# Designing a minibinder for a putative bacteriocin transport accessory protein

The target was a putative bacteriocin transport accessory protein from Bacillota, possibly a single domain of it.

Target sequence: MKKFLLILLSLTLCACQTQTKSTTSTSKKACDVTSEEKTCNTKDDTKTNFNEISFDEAIQYFTQEKSDVLYFGFSSCPWCKEAKPILKKVAKENGIDIQYVKVRDEEKNRLYTDEQKAIIEPYIQDYMSNNDEGVLTLYVPLVLVVKDGKVVDGHEGTLESHDATERKMTDDEKKELTKIYTKLMSEAN

Starting binder: MTEEERALLARLLRRAANGSLPGPGYSPRNRAVLRKTPEGRELLRRYRERRARTGRTTPPAYAA

Modelled complex:
Amino acid sequence: MKKFLLILLSLTLCACQTQTKSTTSTSKKACDVTSEEKTCNTKDDTKTNFNEISFDEAIQYFTQEKSDVLYFGFSSCPWCKEAKPILKKVAKENGIDIQYVKVRDEEKNRLYTDEQKAIIEPYIQDYMSNNDEGVLTLYVPLVLVVKDGKVVDGHEGTLESHDATERKMTDDEKKELTKIYTKLMSEAN
Amino acid sequence: MTEEERALLARLLRRAANGSLPGPGYSPRNRAVLRKTPEGRELLRRYRERRARTGRTTPPAYAA
Repeated sequence: MKKFLLILLSLTLCACQTQTKSTTSTSKKACDVTSEEKTCNTKDDTKTNFNEISFDEAIQYFTQEKSDVLYFGFSSCPWCKEAKPILKKVAKENGIDIQYVKVRDEEKNRLYTDEQKAIIEPYIQDYMSNNDEGVLTLYVPLVLVVKDGKVVDGHEGTLESHDATERKMTDDEKKELTKIYTKLMSEAN
Repeated sequence: MTEEERALLARLLRRAANGSLPGPGYSPRNRAVLRKTPEGRELLRRYRERRARTGRTTPPAYAA
């Protein structure tokens, strides 16, 4: 009889110290943890479908032949500010999680090294551009569809007609970028 | 064309086919390779057209 009170306290525990592994044995036993975890994850994960990863973790997608959608950007990047909301919407509509590679901090200091760039470059160079000095450069926002450690499609920047330092995208430009990102999400799975 | 030049051309063509525009910073070497094929010349035309329209030599993006 008193076992019910302990079980209820364990359930209030979602963060409880008592039985991290033990909560695996909820009542419907056969479908207890698996089904409920999927439901819970869908709710909270949907609100944060941009999972921040390190530059080294991004490299591992190539060296370990992993598959996912990578987004390189940062919060104070003018082009990224306009592109990221569109990418989030399209990814959410297609049930795609995005791995967010934050490449600069709020003060625009780089969060990756020249060595890390040299390592990833052979894998992603088809979606990089030369700068005015002829140096292959990581331009952001950058969206890459990665399958088994290879980039199968991607998109660099916003649109050729758009300069985020001068103005925001028009509605037609947003529709075009939406179309581009929708194609990428359809190729992710 | 050399093996290296063929590999470079294939990379540049694949980029364009994947919906990414050709990089505006084509080096003299890249331009020399692109001029050697009809497909490469078309990429050069699109690049010049973008420059004439926009005045920019870099993509519509931040150099991270």

All structures here were computed rather than measured, so every effect on binding is a prediction.

## The binder's C-terminal tail

The first candidate combined p.Pro60Thr and p.Ala63Pro in the binder's tail. Pro60 had packed against the target's Leu159 and Glu160, its backbone hydrogen-bonding to Trp79 and Thr158, while Ala63 lay against target Tyr139. Predicted binding was worse than that of the baseline, the best design so far. No reliable pose emerged, and neither replacement could be blamed alone.

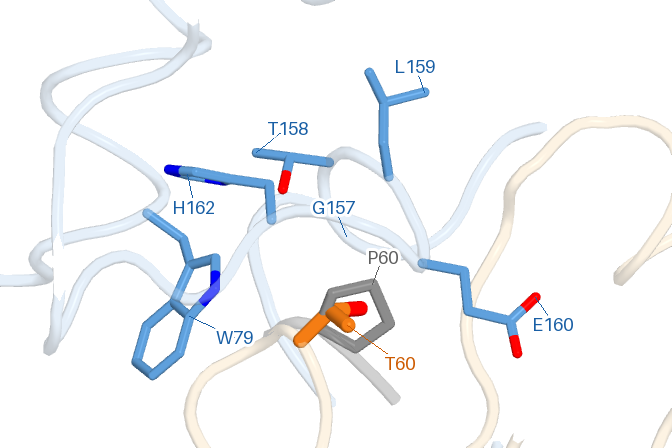
The binder's p.Pro60Thr (old side chain gray, new orange) near target Trp79, Thr158, Leu159 and Glu160 (blue). In every panel, a dashed line is a polar contact in that particular model; the text follows the consensus of the predictions, so the two can differ.

Next came p.Leu21Phe, p.Ala61Pro and p.Ala64Ser. These loop positions had touched, respectively, the target's Glu160, its Tyr139, and a site lined by Val103, Leu138 and Val140. The modelled interaction suffered, and the binder's placement became uncertain. A hydroxyl may have suited that nonpolar site poorly, though this was not tested separately.

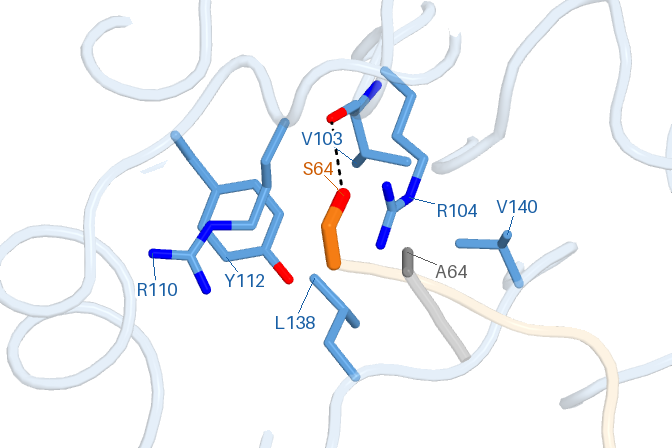
The p.Ala64Ser replacement among target Val103, Arg104, Leu138 and Val140.

The third candidate paired p.Asn30Asp with p.Tyr62Leu. Asn30, in the second helix, had no lasting target contact, whereas Tyr62 rested on target Phe74, Pro78, Trp79 and Arg104 and shared a backbone hydrogen bond with Val140. The complex was predicted to be less stable. Without a dependable pose, the added charge and the reshaped side chain were both suspects.

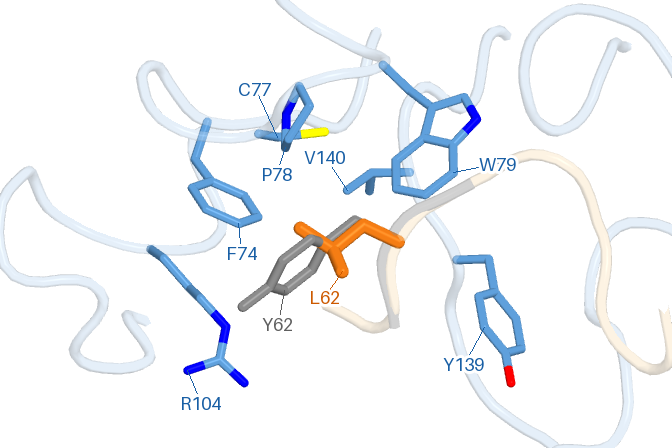
The p.Tyr62Leu replacement beside target Phe74, Pro78, Trp79 and Arg104.

A lone replacement, p.Pro60Gly, removed the ring that lay against target Leu159 and Glu160. The binder was expected to bind more loosely, and it found no convincing position. Proline restricts the backbone and glycine frees it, so the ring probably both supplied packing and held the tail in shape for hydrogen bonding.

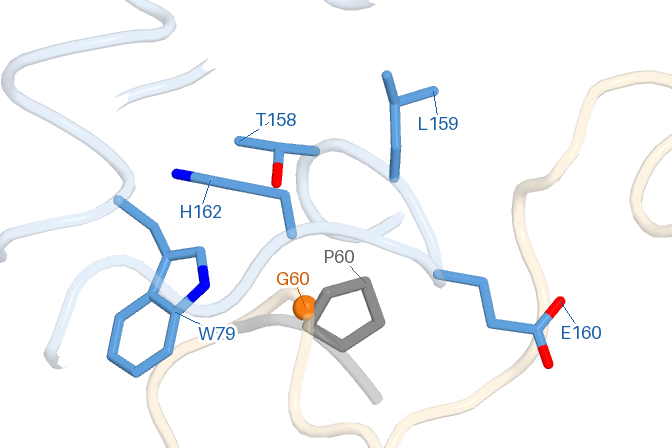
The p.Pro60Gly replacement near target Trp79, Thr158, Leu159 and Glu160.

The fifth candidate carried p.Gly25Ser, p.Pro59Leu and p.Ala63Val. Gly25 had grazed target Asn130 and Asn131, Pro59 had packed against Ser129, Tyr139 and Glu156, and Ala63 had also met Tyr139. Computed binding fell below the baseline's. The pose was too uncertain to reveal a cause.

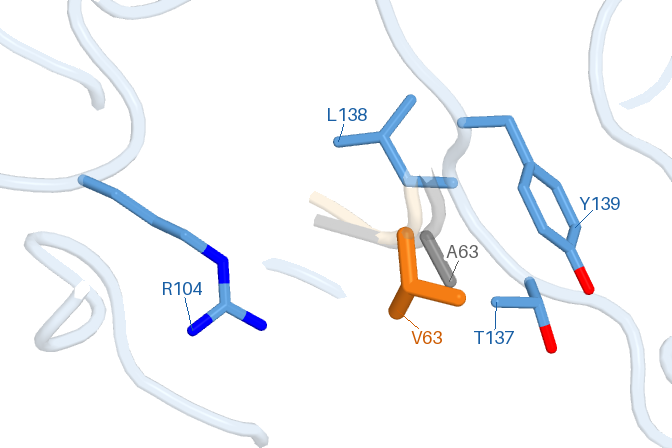
The p.Ala63Val replacement near target Thr137, Leu138 and Tyr139.

With p.Thr57Lys and p.Pro60Val, the tail exchanged a threonine hydrogen-bonded to target Asp132 and the proline beside target Leu159. The predicted interaction weakened, leaving no trustworthy pose. Valine is nonpolar but lacks proline's backbone constraint, which may have mattered, although the lysine could also have contributed.

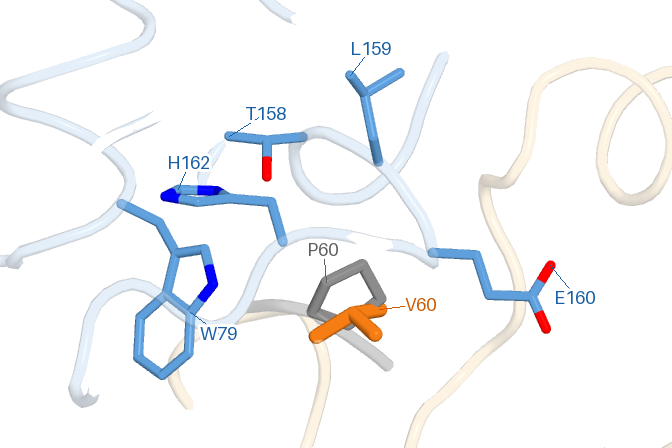
The p.Pro60Val replacement beside target Thr158, Leu159 and Glu160.

The seventh candidate joined p.Arg56Met to p.Tyr62Arg. Arg56 had formed a salt bridge with target Asp163 and a hydrogen bond to the Glu160 backbone, and Tyr62 had occupied the site at Phe74 and Trp79. The modelled complex was far less stable and had no well-defined pose. Placing a charge against those aromatic rings was a plausible, unisolated cause. The starting design remained the baseline.

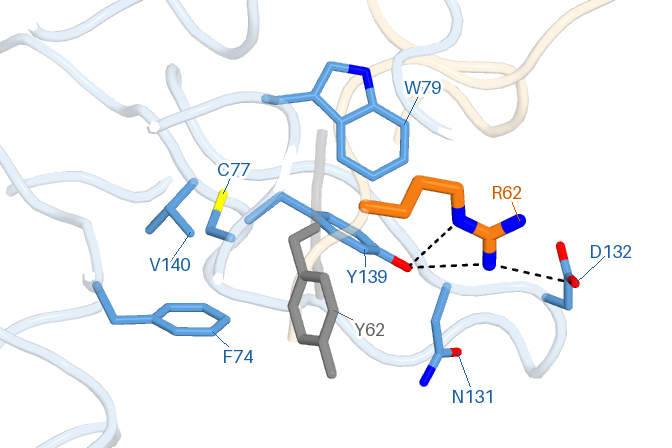
The p.Tyr62Arg replacement with target Phe74, Trp79, Asp132 and Tyr139.

## The loop after the first helix, together with the tail

The next candidate combined p.Pro24Arg, p.Arg56Ala and p.Pro59Arg. Pro24 had made no persistent contact, Arg56 had paired with target Asp163, and Pro59 had lain against target Ser129, Tyr139 and Glu156. This binder was predicted to bind more tightly and became the baseline.

The pose shifted. Arg24 packed against target Ser129 and Tyr139 and hydrogen-bonded to Tyr139 and the Asn130 backbone. Both new arginines formed salt bridges with target Asp132, and the Arg59 backbone bonded to Trp79 and Asp163, while Ala56 made no steady contact. Elsewhere, binder Asn18, Ser20 and Arg29 reached target Lys183, His155 and Gln125, respectively, as Arg11 and Arg15 lost packing against Asp126. Long, positive side chains probably suited this acidic surface, but the credit belonged to the set.

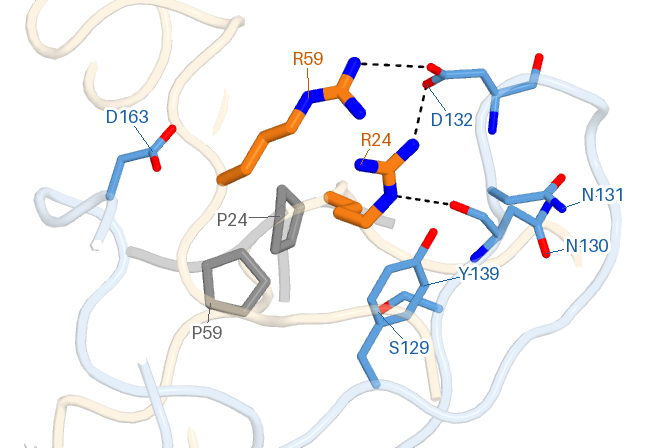
The p.Pro59Arg and p.Pro24Arg replacements near target Ser129, Asp132, Tyr139 and Asp163, with the old binder laid onto the new pose.

Then p.Arg24Ala alone shortened the side chain that reached target Ser129, Asp132 and Tyr139. Predicted binding was far worse than the baseline's, and no credible pose remained. A methyl group could supply neither arginine's reach nor its polar bonds, suggesting that Arg24 anchored this loop.

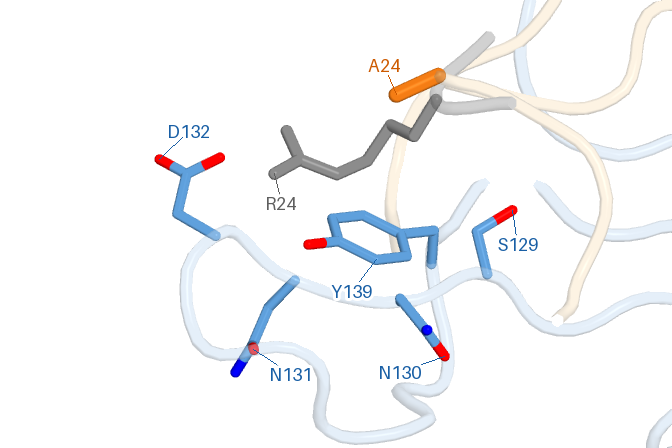
The p.Arg24Ala variant laid onto the earlier pose, near target Ser129, Asp132 and Tyr139.

The tenth candidate brought together p.Gly23Leu, p.Arg50Lys and p.Pro60Thr. Gly23 had brushed target Glu156, Arg50 in the third helix had formed a salt bridge with target Glu160, and Pro60 still bonded through its backbone to target Thr158. The computed interaction suffered greatly, with no reliable placement. Lysine kept the charge, but both loop replacements altered backbone freedom, and any of the changes could have contributed.

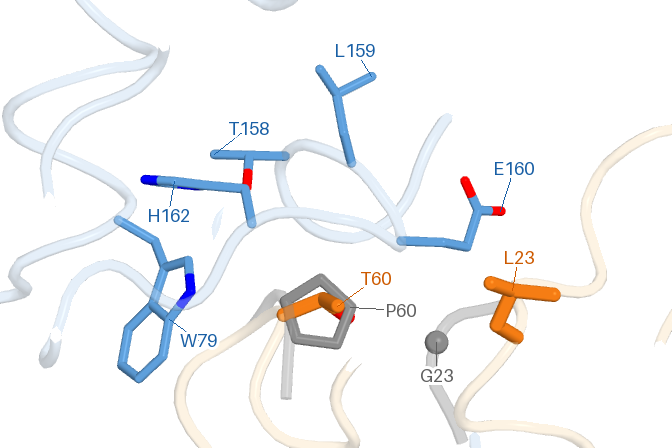
The p.Pro60Thr and p.Gly23Leu replacements, with target Trp79, Thr158, Leu159 and Glu160.

## The tip of the tail

Another candidate paired p.Tyr62Ile with p.Ala63Pro. Tyr62 had packed against target Phe74, Trp79 and Arg104, while Ala63 touched Tyr139 and bonded through its backbone to Arg104. The complex was predicted to be more stable, and both replacements entered the baseline.

Ile62 met target Phe74, Cys77 and Trp79 and kept the backbone bond to Val140. Pro63 stayed against Tyr139 but lost the Arg104 bond. Binder Ala64 traded packing on Val140 for Tyr112, and binder Asn30 gained a bond to the target's Asp126 backbone. A branched residue followed by proline may have stiffened the tail in a fitting shape. Yet Leu62 and Pro63 had each appeared in poorer candidates, so context probably mattered.

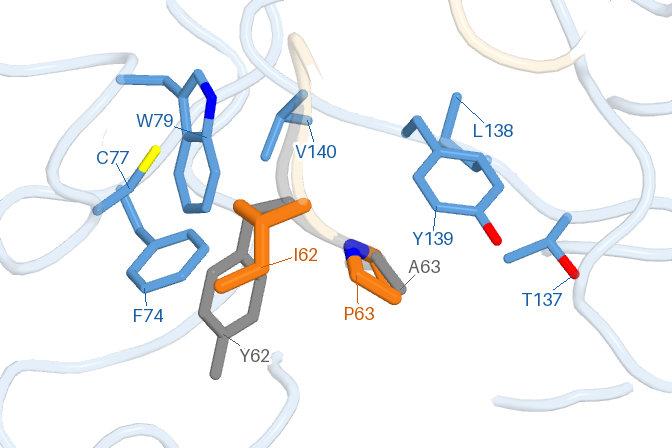
The p.Tyr62Ile and p.Ala63Pro replacements against target Phe74, Cys77, Trp79 and Tyr139.

The twelfth candidate carried p.Arg51Tyr and p.Ala64Val. Arg51, in the third helix, had hydrogen-bonded to the target's Glu160 backbone. Ala64 had nestled against target Val103, Tyr112 and Leu138, with backbone bonds to Arg104 and Leu138. The binder was expected to bind much more loosely and lacked a settled pose. Valine may have crowded the terminal site, although losing Arg51 offered another explanation.

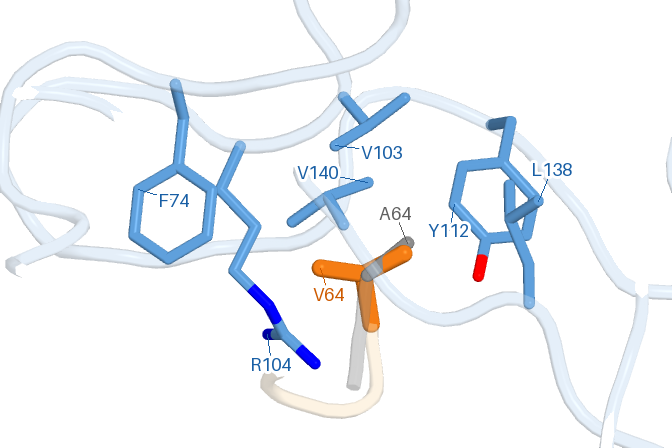
The p.Ala64Val replacement among target Val103, Arg104, Tyr112 and Leu138.

## The first helix and the interface loops

Next, p.Gly23Leu was tested alone, at the loop position that skimmed target Glu156. Modelled binding was far worse than the baseline's. Leu23 packed against target Glu160, and the first helix rearranged its contacts: binder Arg14 and Arg15 gained interactions with target Asp126, while Leu8 lost its packing there and Asn18 left Lys183. The contacts did not readily explain so large a decline, but the loop may have needed glycine's small size or flexibility.

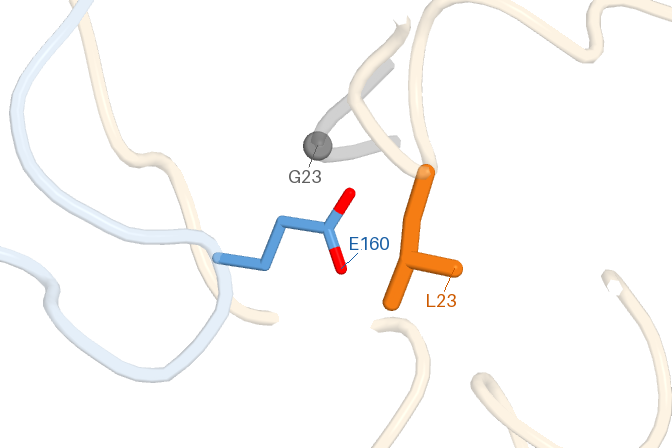
The p.Gly23Leu replacement beside target Glu160, with the old binder laid onto the new pose.

A further candidate combined p.Leu8Met, p.Arg11Ile and p.Pro60Val. In the first helix, Leu8 had packed against target Asp126, and Arg11 had formed a salt bridge with it and touched Val152. Pro60 had rested on target Leu159 and Glu160. The predicted interaction deteriorated sharply, and no clear pose was found. Losing the charge pair and the proline's constraint could both have been costly.

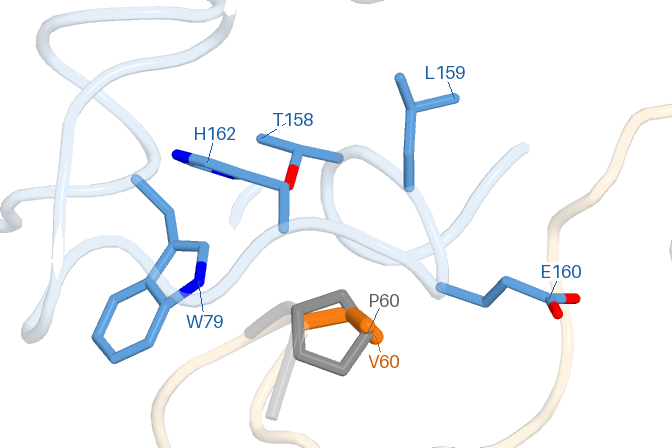
The p.Pro60Val replacement near target Trp79, Thr158, Leu159 and Glu160.

The replacement p.Ala61Ser added a hydroxyl to a tail residue that lay against target Tyr139. The computed complex was more stable, and the serine was kept. Ser61 preserved that packing and hydrogen-bonded to target Glu156, probably helping because it offered the carboxylate a partner with little added bulk. The backbones of binder Gly23 and Gly25 also gained bonds to target Glu156 and Ser129, respectively. Arg24 lost its links to Asn130 and Asp132, suggesting that its salt bridge was dispensable.

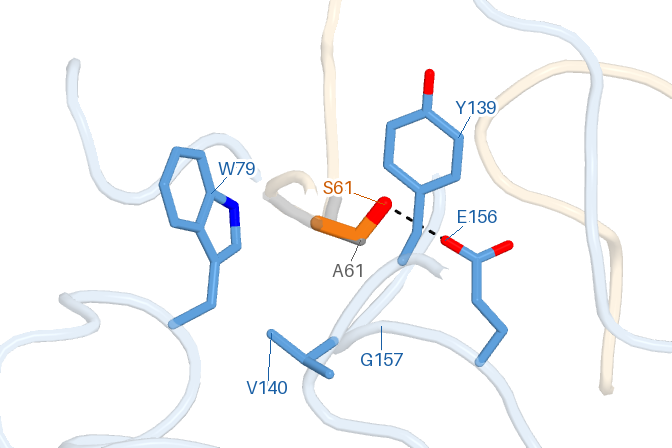
The p.Ala61Ser replacement near target Tyr139 and Glu156.

## What the target wants from a binder

That last candidate was the best overall, with a confidently modelled interface and far better predicted binding than the start. It carried p.Pro24Arg, p.Arg56Ala, p.Pro59Arg, p.Ala61Ser, p.Tyr62Ile and p.Ala63Pro.

Final binder: MTEEERALLARLLRRAANGSLPGRGYSPRNRAVLRKTPEGRELLRRYRERRARTGATTRPSIPA

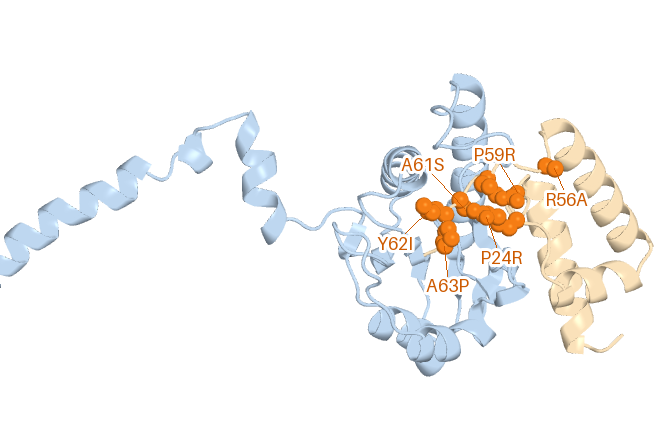
The final complex, with the target pale blue, the binder pale orange and side chains that differ from the start as orange spheres.

The predictions favored a tail hydrogen-bonded through its backbone to target Trp79, Leu138, Val140 and Thr158. Single replacements gave the firmest support to the binder's rigid Pro60, a small hydrogen-bond donor at 61 facing target Glu156, a flexible Gly23, and a long Arg24 against target Ser129 and Tyr139.

Combined replacements suggested nonpolar Ile62 against target Phe74 and Trp79, followed by Pro63 and a small Ala64, and keeping binder Arg11 and Arg50 opposite target Asp126 and Glu160. The predictions argued against bulk at binder position 23, shortening Arg24 and replacing Pro60, and more tentatively against a charge at 62 or a larger residue at 64.